# A minibinder interface on a Pseudomonadota thioesterase

The target is a thioesterase from Pseudomonadota, possibly one domain of a larger protein. Its site combines a largely hydrophobic helical surface with a neighbouring strand and several basic side chains.

Target sequence: MNLYLRLLITLLRTWFKPAIRIGDSIELDLRVWPNDLDINGHMNNGRYLTILDLALIDYMARAGLLKLALKKGWRPVLGASMLNYRKALKPFARYRLRFTLVCWDERWSYMKFEFLCGETVMAAGQSKGVILSRRGVVPSHDLYQALGHTGAAPDIPDAIRAWQEAERLMTLA

Starting 64-residue minibinder: GPREDLLAAMAALYDWMRANGDYKFFPGLEDEYNPKEFEEHRELMIGVLDALDDFVPAEREAAQ

Co-folded model of the target and the binder:
Amino acid sequence: MNLYLRLLITLLRTWFKPAIRIGDSIELDLRVWPNDLDINGHMNNGRYLTILDLALIDYMARAGLLKLALKKGWRPVLGASMLNYRKALKPFARYRLRFTLVCWDERWSYMKFEFLCGETVMAAGQSKGVILSRRGVVPSHDLYQALGHTGAAPDIPDAIRAWQEAERLMTLA
Amino acid sequence: GPREDLLAAMAALYDWMRANGDYKFFPGLEDEYNPKEFEEHRELMIGVLDALDDFVPAEREAAQ
């Protein structure tokens, strides 16, 4: 199934799913299609990141961010991702994509994700993104307040804090 | 009717995405910003979401 059709089907299904709150986890039930494969006959390593768009749309729609961003002319932009490949996803495998917007700092929103077959983690990783307006980066405080978040931002998990430090060391060099 | 309107909106968005295959809904920092493509995509997405509103229960709509 081509990716454009998968995006449309995801958008349609998402519209009828329950709302979520920021911090909740979602899961998508997915299948490996022939156009996801590399020449070695398993899911292309880069395709995992394009499949994440399905989870992003589902999450944004159910958290109320999709309509908000479209109305305000806000653009979600990915800054970085990291991904561990543990076991190959074979043709036509059924898998679940678990996705969570876990925390944010002053400008970056952080997400974690897992590709699962049963209880087995086939691949896992983290991403970060920002929301851009016509005037630049939307500060996280403004973004999450608009989504109804009250109180302090969530604590940043050790894995994300380590990633932030790794990035700092790379640019400090 | 509402079903036909939804199908037409989805078809228009699908056709646009095929014609603009280099456009990313979630671009990276390295991608050039194209305001015209962004606004065209945004309008088509709003059209789909507006058409979907005829089918969504009030409590789901209030959460968005």
């Amino acid at each position: 199934m081509n990716l454009y059709l998968r995006l449309l089907i995801t958008l349609l299904r998402t519209w009828f799913k329950p709302a979520i709150r920021i911090g909740d986890s979602i899961e998508l039930d997915l299948r490996v299609w022939p156009n996801d494969l590399d020449i070695n006959g398993h899911m292309n390593n880069g395709r995992y990141l394009t499949i994440l768009d399905l989870a992003l749309i589902d999450y944004m729609a159910r958290a109320g961010l999709l309509k908000l961003a479209l109305k305000k002319g806000w653009r979600p932009v990915l800054g970085a991702s990291m991904l561990n490949y543990r076991k190959a996803l074979k043709p036509f495998a059924r898998y679940r994509l678990r996705f969570t917007l876990v925390c944010w700092d002053e400008r970056w929103s952080y997400m974690k994700f897992e590709f699962l077959c049963g209880e087995t983690v086939m691949a896992a990783g983290q991403s970060k993104g920002v929301i851009l307006s016509r005037r630049g980066v939307v500060p996280s405080h403004d973004l999450y307040q608009a989504l109804g978040h009250t109180g302090a931002a969530p604590d940043i998990p050790d894995a994300i804090r380590a990633w932030q430090e790794a990035e700092r060391l790379m640019t400090l060099a | 009717g509402p079903r036909e309107d939804l199908l037409a909106a989805m078809a228009a968005l699908y056709d646009w995405m095929r014609a603009n295959g280099d456009y990313k809904f979630f671009p990276g920092l390295e991608d050039e910003y194209n305001p015209k493509e962004f606004e065209e995509h945004r309008e088509l997405m709003i059209g789909v979401l507006d058409a979907l509103d005829d089918f969504v229960p009030a409590e789901r709509e209030a959460a968005q």

Every structure and outcome here reflects a computed picture of the interface rather than an experimental measurement.

The binder's first helix lies against target Y4, L5, L8 and L12. A connecting loop places F26 among target L56, I57 and M60 and follows the strand at target L78. The second helix runs from target L70 towards W15 and F16. Each candidate is compared with the current lead, initially this starting design.

## The end of the second helix and the connecting loop

R60→V, late in the second helix, is predicted to be tolerated, and the current lead stays. Arginine hydrogen-bonds to the backbone of target T14 and K17, whereas valine finds no stable partner, so those bonds appear dispensable.

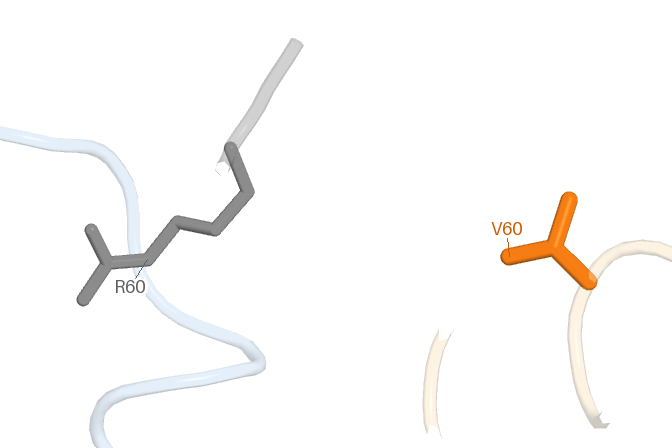
R60→V, with the old binder overlaid on the new pose and no target residue near enough to draw; close-ups show old side chains in gray, new ones in orange and target residues in blue. The close-ups each come from a single predicted structure, whose polar contacts are dashed; the discussion ignores those that don't recur across predictions.

F55→M with R60→L ranks far worse. In the current lead, F55 rests against target F16, but the candidate cannot be placed reliably. Since valine is tolerated at position 60, suspicion falls on the loss of the F55 ring, although neither swap is tested alone.

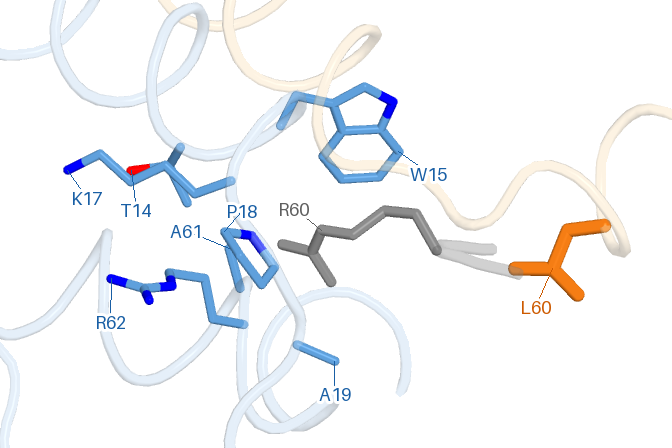
R60→L overlaid on the earlier pose, near target T14, K17 and R62.

The loop swaps G21→L and F26→H together score far below the current lead and leave the binding geometry uncertain. Beforehand, the G21 backbone hydrogen-bonds to target Y4, and F26 nestles among target L56, I57, M60 and P76. The more polar histidine may suit that pocket poorly, but leucine could also disturb the loop.

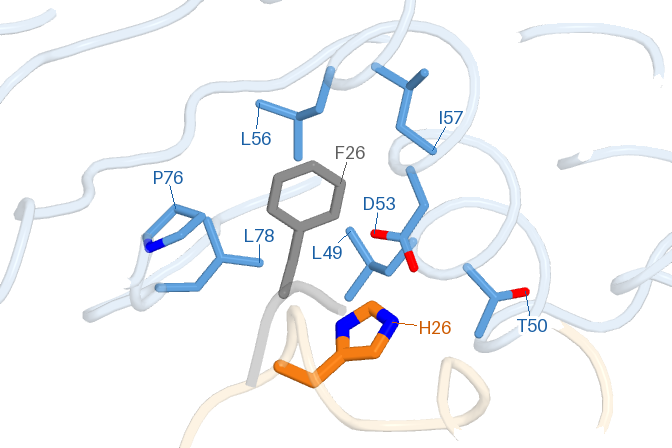
F26→H overlaid on the earlier pose, among target D53, L56, I57, P76 and L78.

Combining F25→D in the loop with L52→H in the second helix is predicted to be severely damaging. The original side chains meet hydrophobic surfaces, F25 at target I57 and L66, and L52 at target W15. No dependable pose emerges, plausibly because burying charged or polar groups there is costly.

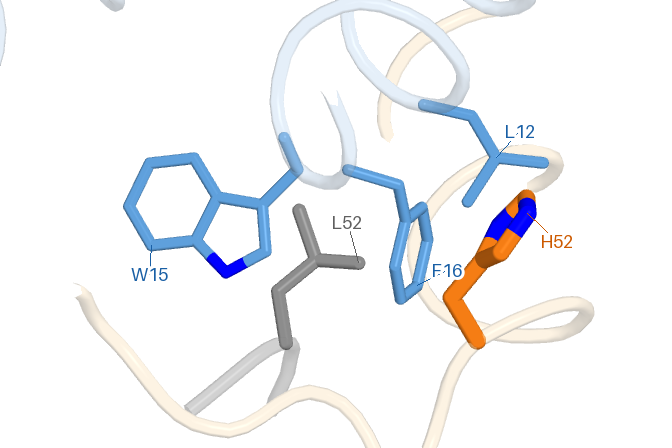
L52→H overlaid on the earlier pose, beside target L12, W15 and F16.

E59→V, near the end of the second helix, ranks better and becomes the current lead. Glutamate has no lasting contact, while valine meets target F16, probably extending the helix's hydrophobic face. Nearby, binder L52 gains contact with target L11 and L12, and binder D53 replaces it as a hydrogen-bond partner of target W15.

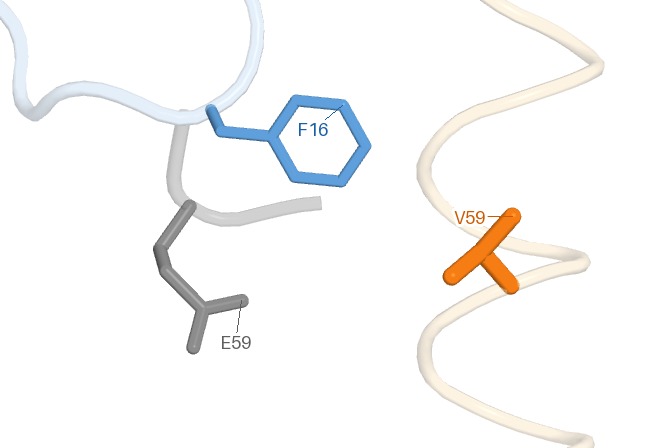
E59→V beside target F16, with the old binder overlaid on the new pose.

## Along the target strand and its surroundings

With G28→R in the loop, the candidate ranks about level and is not retained. Glycine only grazes target V77 and L78. Arginine lies against that leucine, forms a salt bridge with target D53 and hydrogen-bonds to the backbone of target L49. The cost of ordering and desolvating a long, charged side chain may offset these additions.

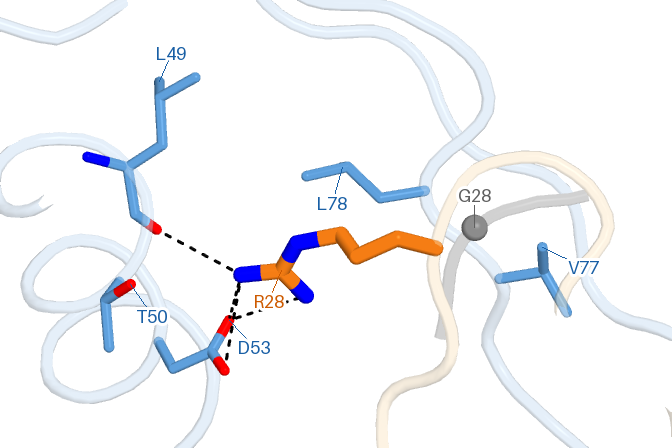
G28→R among target L49, D53, V77 and L78.

E39→T, early in the second helix, scores far below the current lead. Neither residue holds a steady contact, so direct interactions do not explain the drop. Threonine's weaker helix preference may contribute, and further along the helix M45 and L49 lose touch with target L66 and L70, respectively.

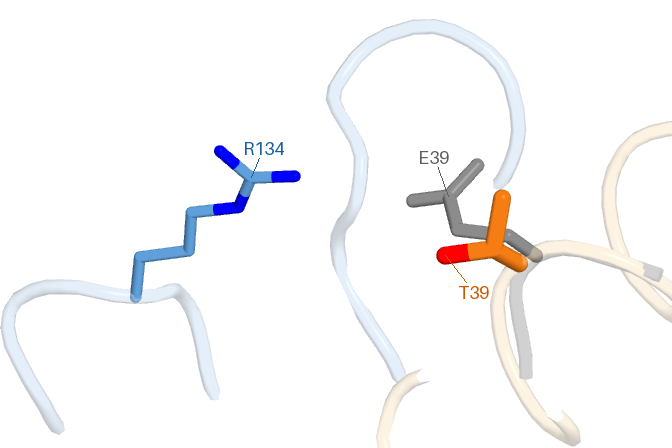
E39→T near target R134.

Pairing F25→A with F38→L ranks far worse and yields no trustworthy placement. Alanine removes most of a loop side chain that faces target I57, while leucine replaces the ring lying against target G73 and R75. Reduced surface coverage at either position could be responsible.

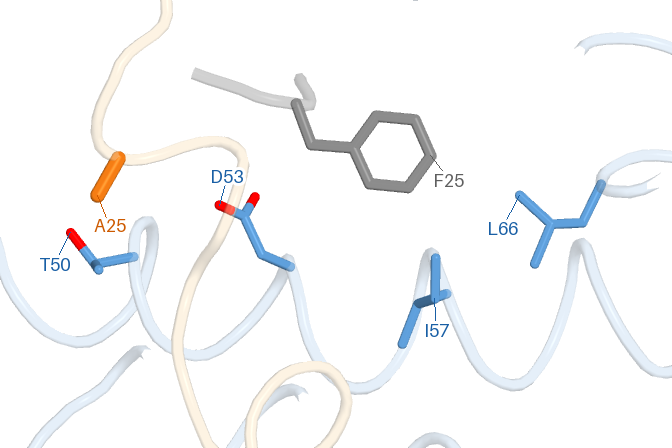
F25→A overlaid on the earlier pose, near target D53, I57 and L66.

L29→E with G47→K is predicted to be tolerated, leaving the current lead in place. The loop leucine covers target V77 and G79, which glutamate merely brushes. Position 47, in the second helix, has no stable partner before or after, although binder D50 gains a salt bridge to target K67. Either the leucine contributes little or other changes compensate.

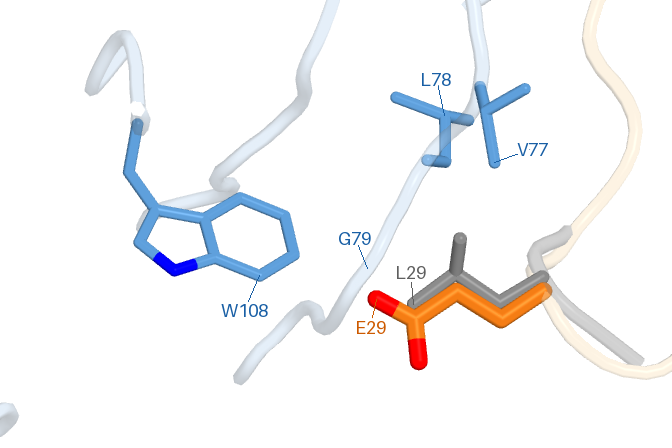
L29→E beside target V77, L78, G79 and W108.

## The first helix and the far end of the loop

M17→G together with Y33→Q ranks worse. Methionine reaches target Y4, L7 and L8, whereas glycine scarcely meets Y4, and glutamine gives up tyrosine's contact with target R75. Binder L13, Y14 and R18 also lose contacts, consistent with glycine loosening the first helix.

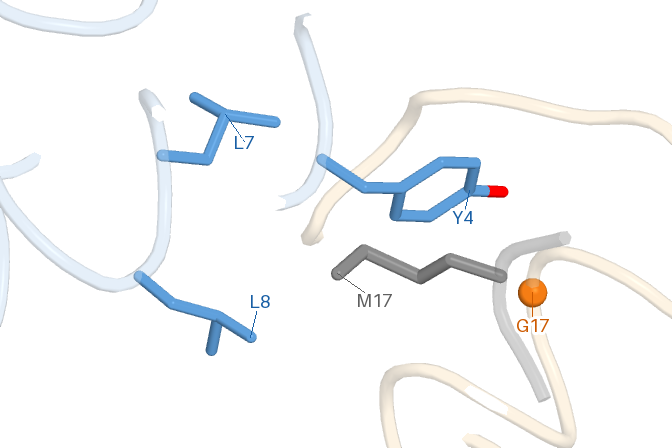
M17→G facing target Y4, L7 and L8.

On its own, Y33→N scores about the same as the current lead and is not carried forward. It too loses the contact with target R75, which therefore seems unnecessary. This points towards M17→G as the preceding candidate's problem, though asparagine is an imperfect stand-in for glutamine.

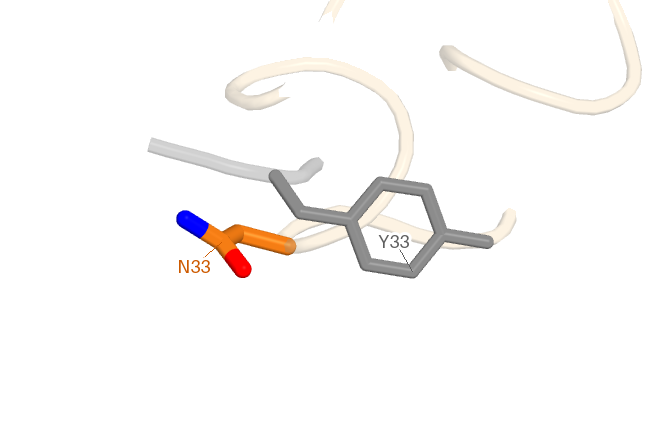
Y33→N, with the old binder overlaid on the new pose and no target residue within drawing range.

L6→I, in the first helix, is predicted to be strongly damaging. Leucine only skims target L12, and isoleucine has no persistent contact, a difference too small to explain the result. Distant contacts from binder R18, L52 and R60 disappear, so branching near the backbone may alter how the helices sit together.

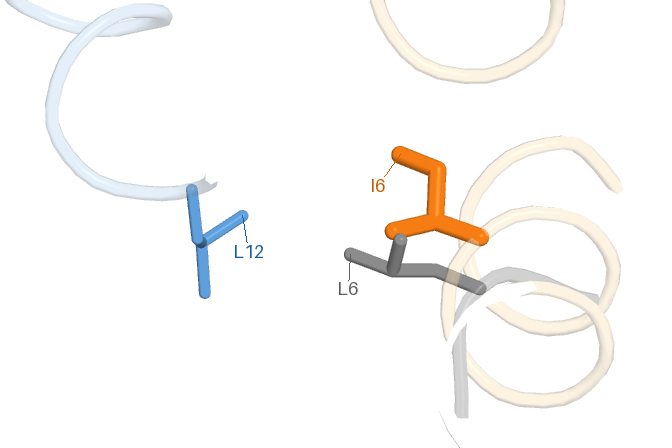
L6→I near target L12.

## The second helix around target W15

L49→V scores above the current lead and is carried forward. Leucine touches target W15, L66, K67 and L70, while valine keeps only W15 and K67. Elsewhere, binder E39 gains a salt bridge with target R134, and binder R42 meets target G73. The smaller side chain may let the helix settle more favorably.

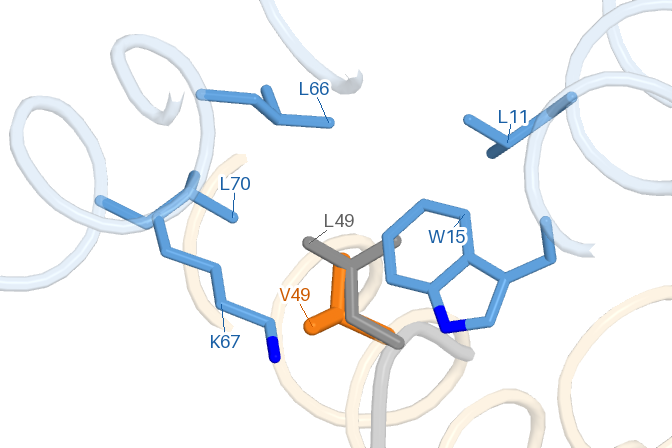
L49→V among target L11, W15, L66, K67 and L70.

The candidate carrying L52→F ranks worse. Both side chains contact target L11, L12 and W15, so the partners offer no explanation. The larger, rigid ring may fit the same space less comfortably.

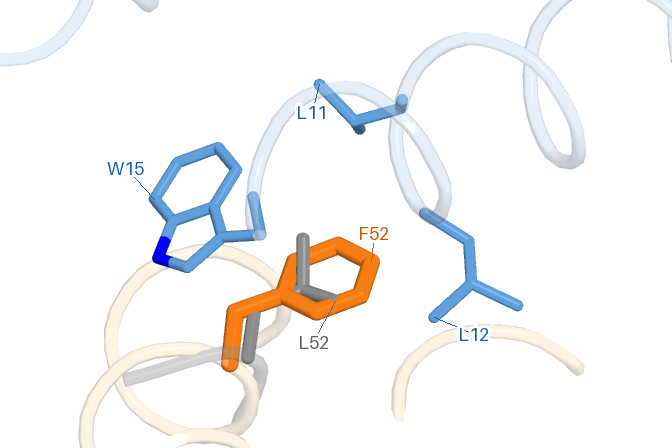
L52→F against target L11, L12 and W15.

Introducing I46→W and V56→Y is predicted to be highly damaging. In the current lead, I46 sits against target L70, and V56 against target W15 and F16. The candidate has no reliable arrangement on the target, perhaps because one or both bulky rings crowd the helix away.

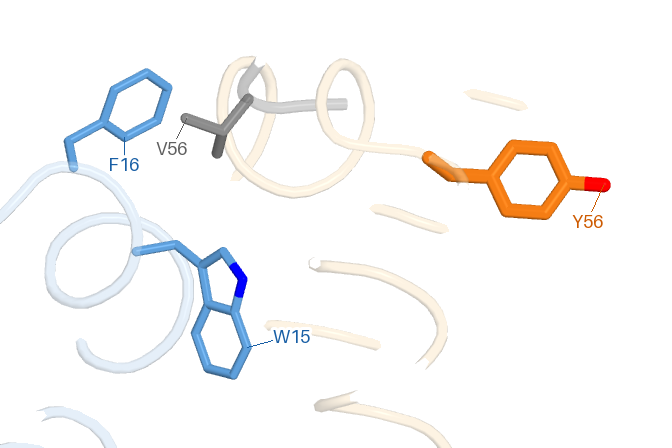
V56→Y overlaid on the earlier pose, beside target W15 and F16.

## The loop between target Y4 and L78

G21→P with F25→M is predicted to be advantageous, and both swaps enter the current lead. Proline, like glycine, makes only glancing contact with target Y4, while position 25 shifts from target I57 to L7. Binder M17 also gains contact with target L7 and a backbone hydrogen bond to target Y4. Proline may stiffen the loop and flexible methionine may fit better, but their effects cannot be separated.

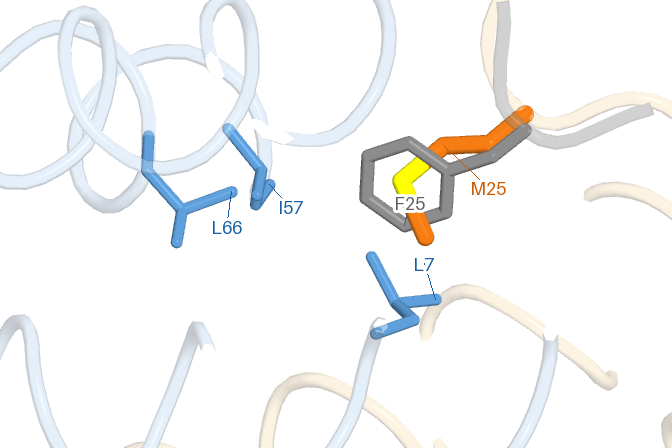
F25→M among target L7, I57 and L66.

L29→Y leaves the ranking essentially unchanged, and the current lead stands. Tyrosine keeps the backbone hydrogen bond to target L78 but loses leucine's contacts with target V77, G79 and W108. As with glutamate, side-chain identity here seems to matter little.

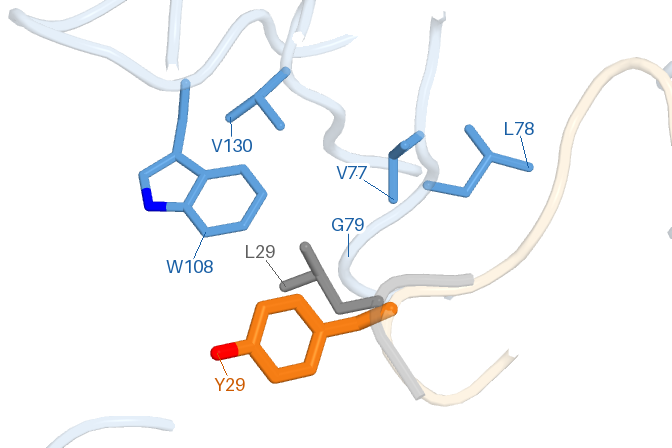
L29→Y near target V77, L78, G79 and W108.

## The interface as a whole

The best design carries G21→P, F25→M, L49→V and E59→V. It ranks far better than the start, and its interface is predicted with confidence.

Final sequence: GPREDLLAAMAALYDWMRANPDYKMFPGLEDEYNPKEFEEHRELMIGVVDALDDFVPAVREAAQ

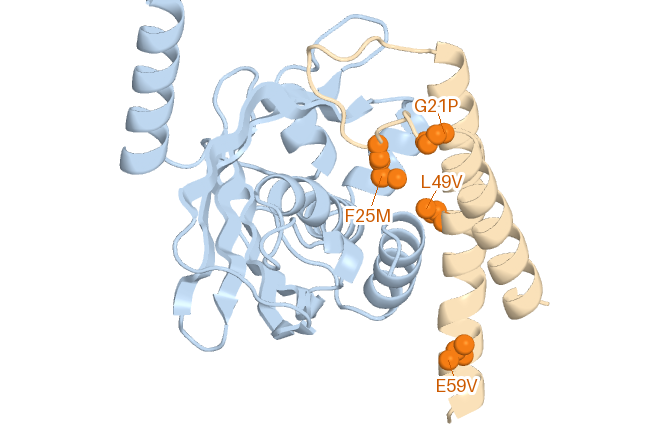
The final complex, with the target in pale blue, the binder in pale orange and side chains that differ from the start as orange spheres.

The predictions favor a hydrophobic face of modestly sized side chains on the second helix. Binder V49, L52, V56 and V59 cover the region around target W15 and F16, alongside F55 at target L12 and I46 at target L70. Acidic E39 and D53 flank this face, pairing with target R134 and K67. On the first helix, Y14 and M17 cover the surface around target Y4, and leucine is preferred to isoleucine at position 6.

In the loop, the favored arrangement combines P21 and M25, keeps F26 in its hydrophobic pocket and offers backbone hydrogen bonds to target L78. Binder positions 28, 29, 33 and 60 appear more permissive.

The predictions disfavor threonine at binder position 39 and phenylalanine at 52. Paired swaps argue more tentatively against glycine at 17, polar residues at 25, 26 or 52, alanine at 25, removing the rings at 38 or 55, and large aromatics at 46 or 56.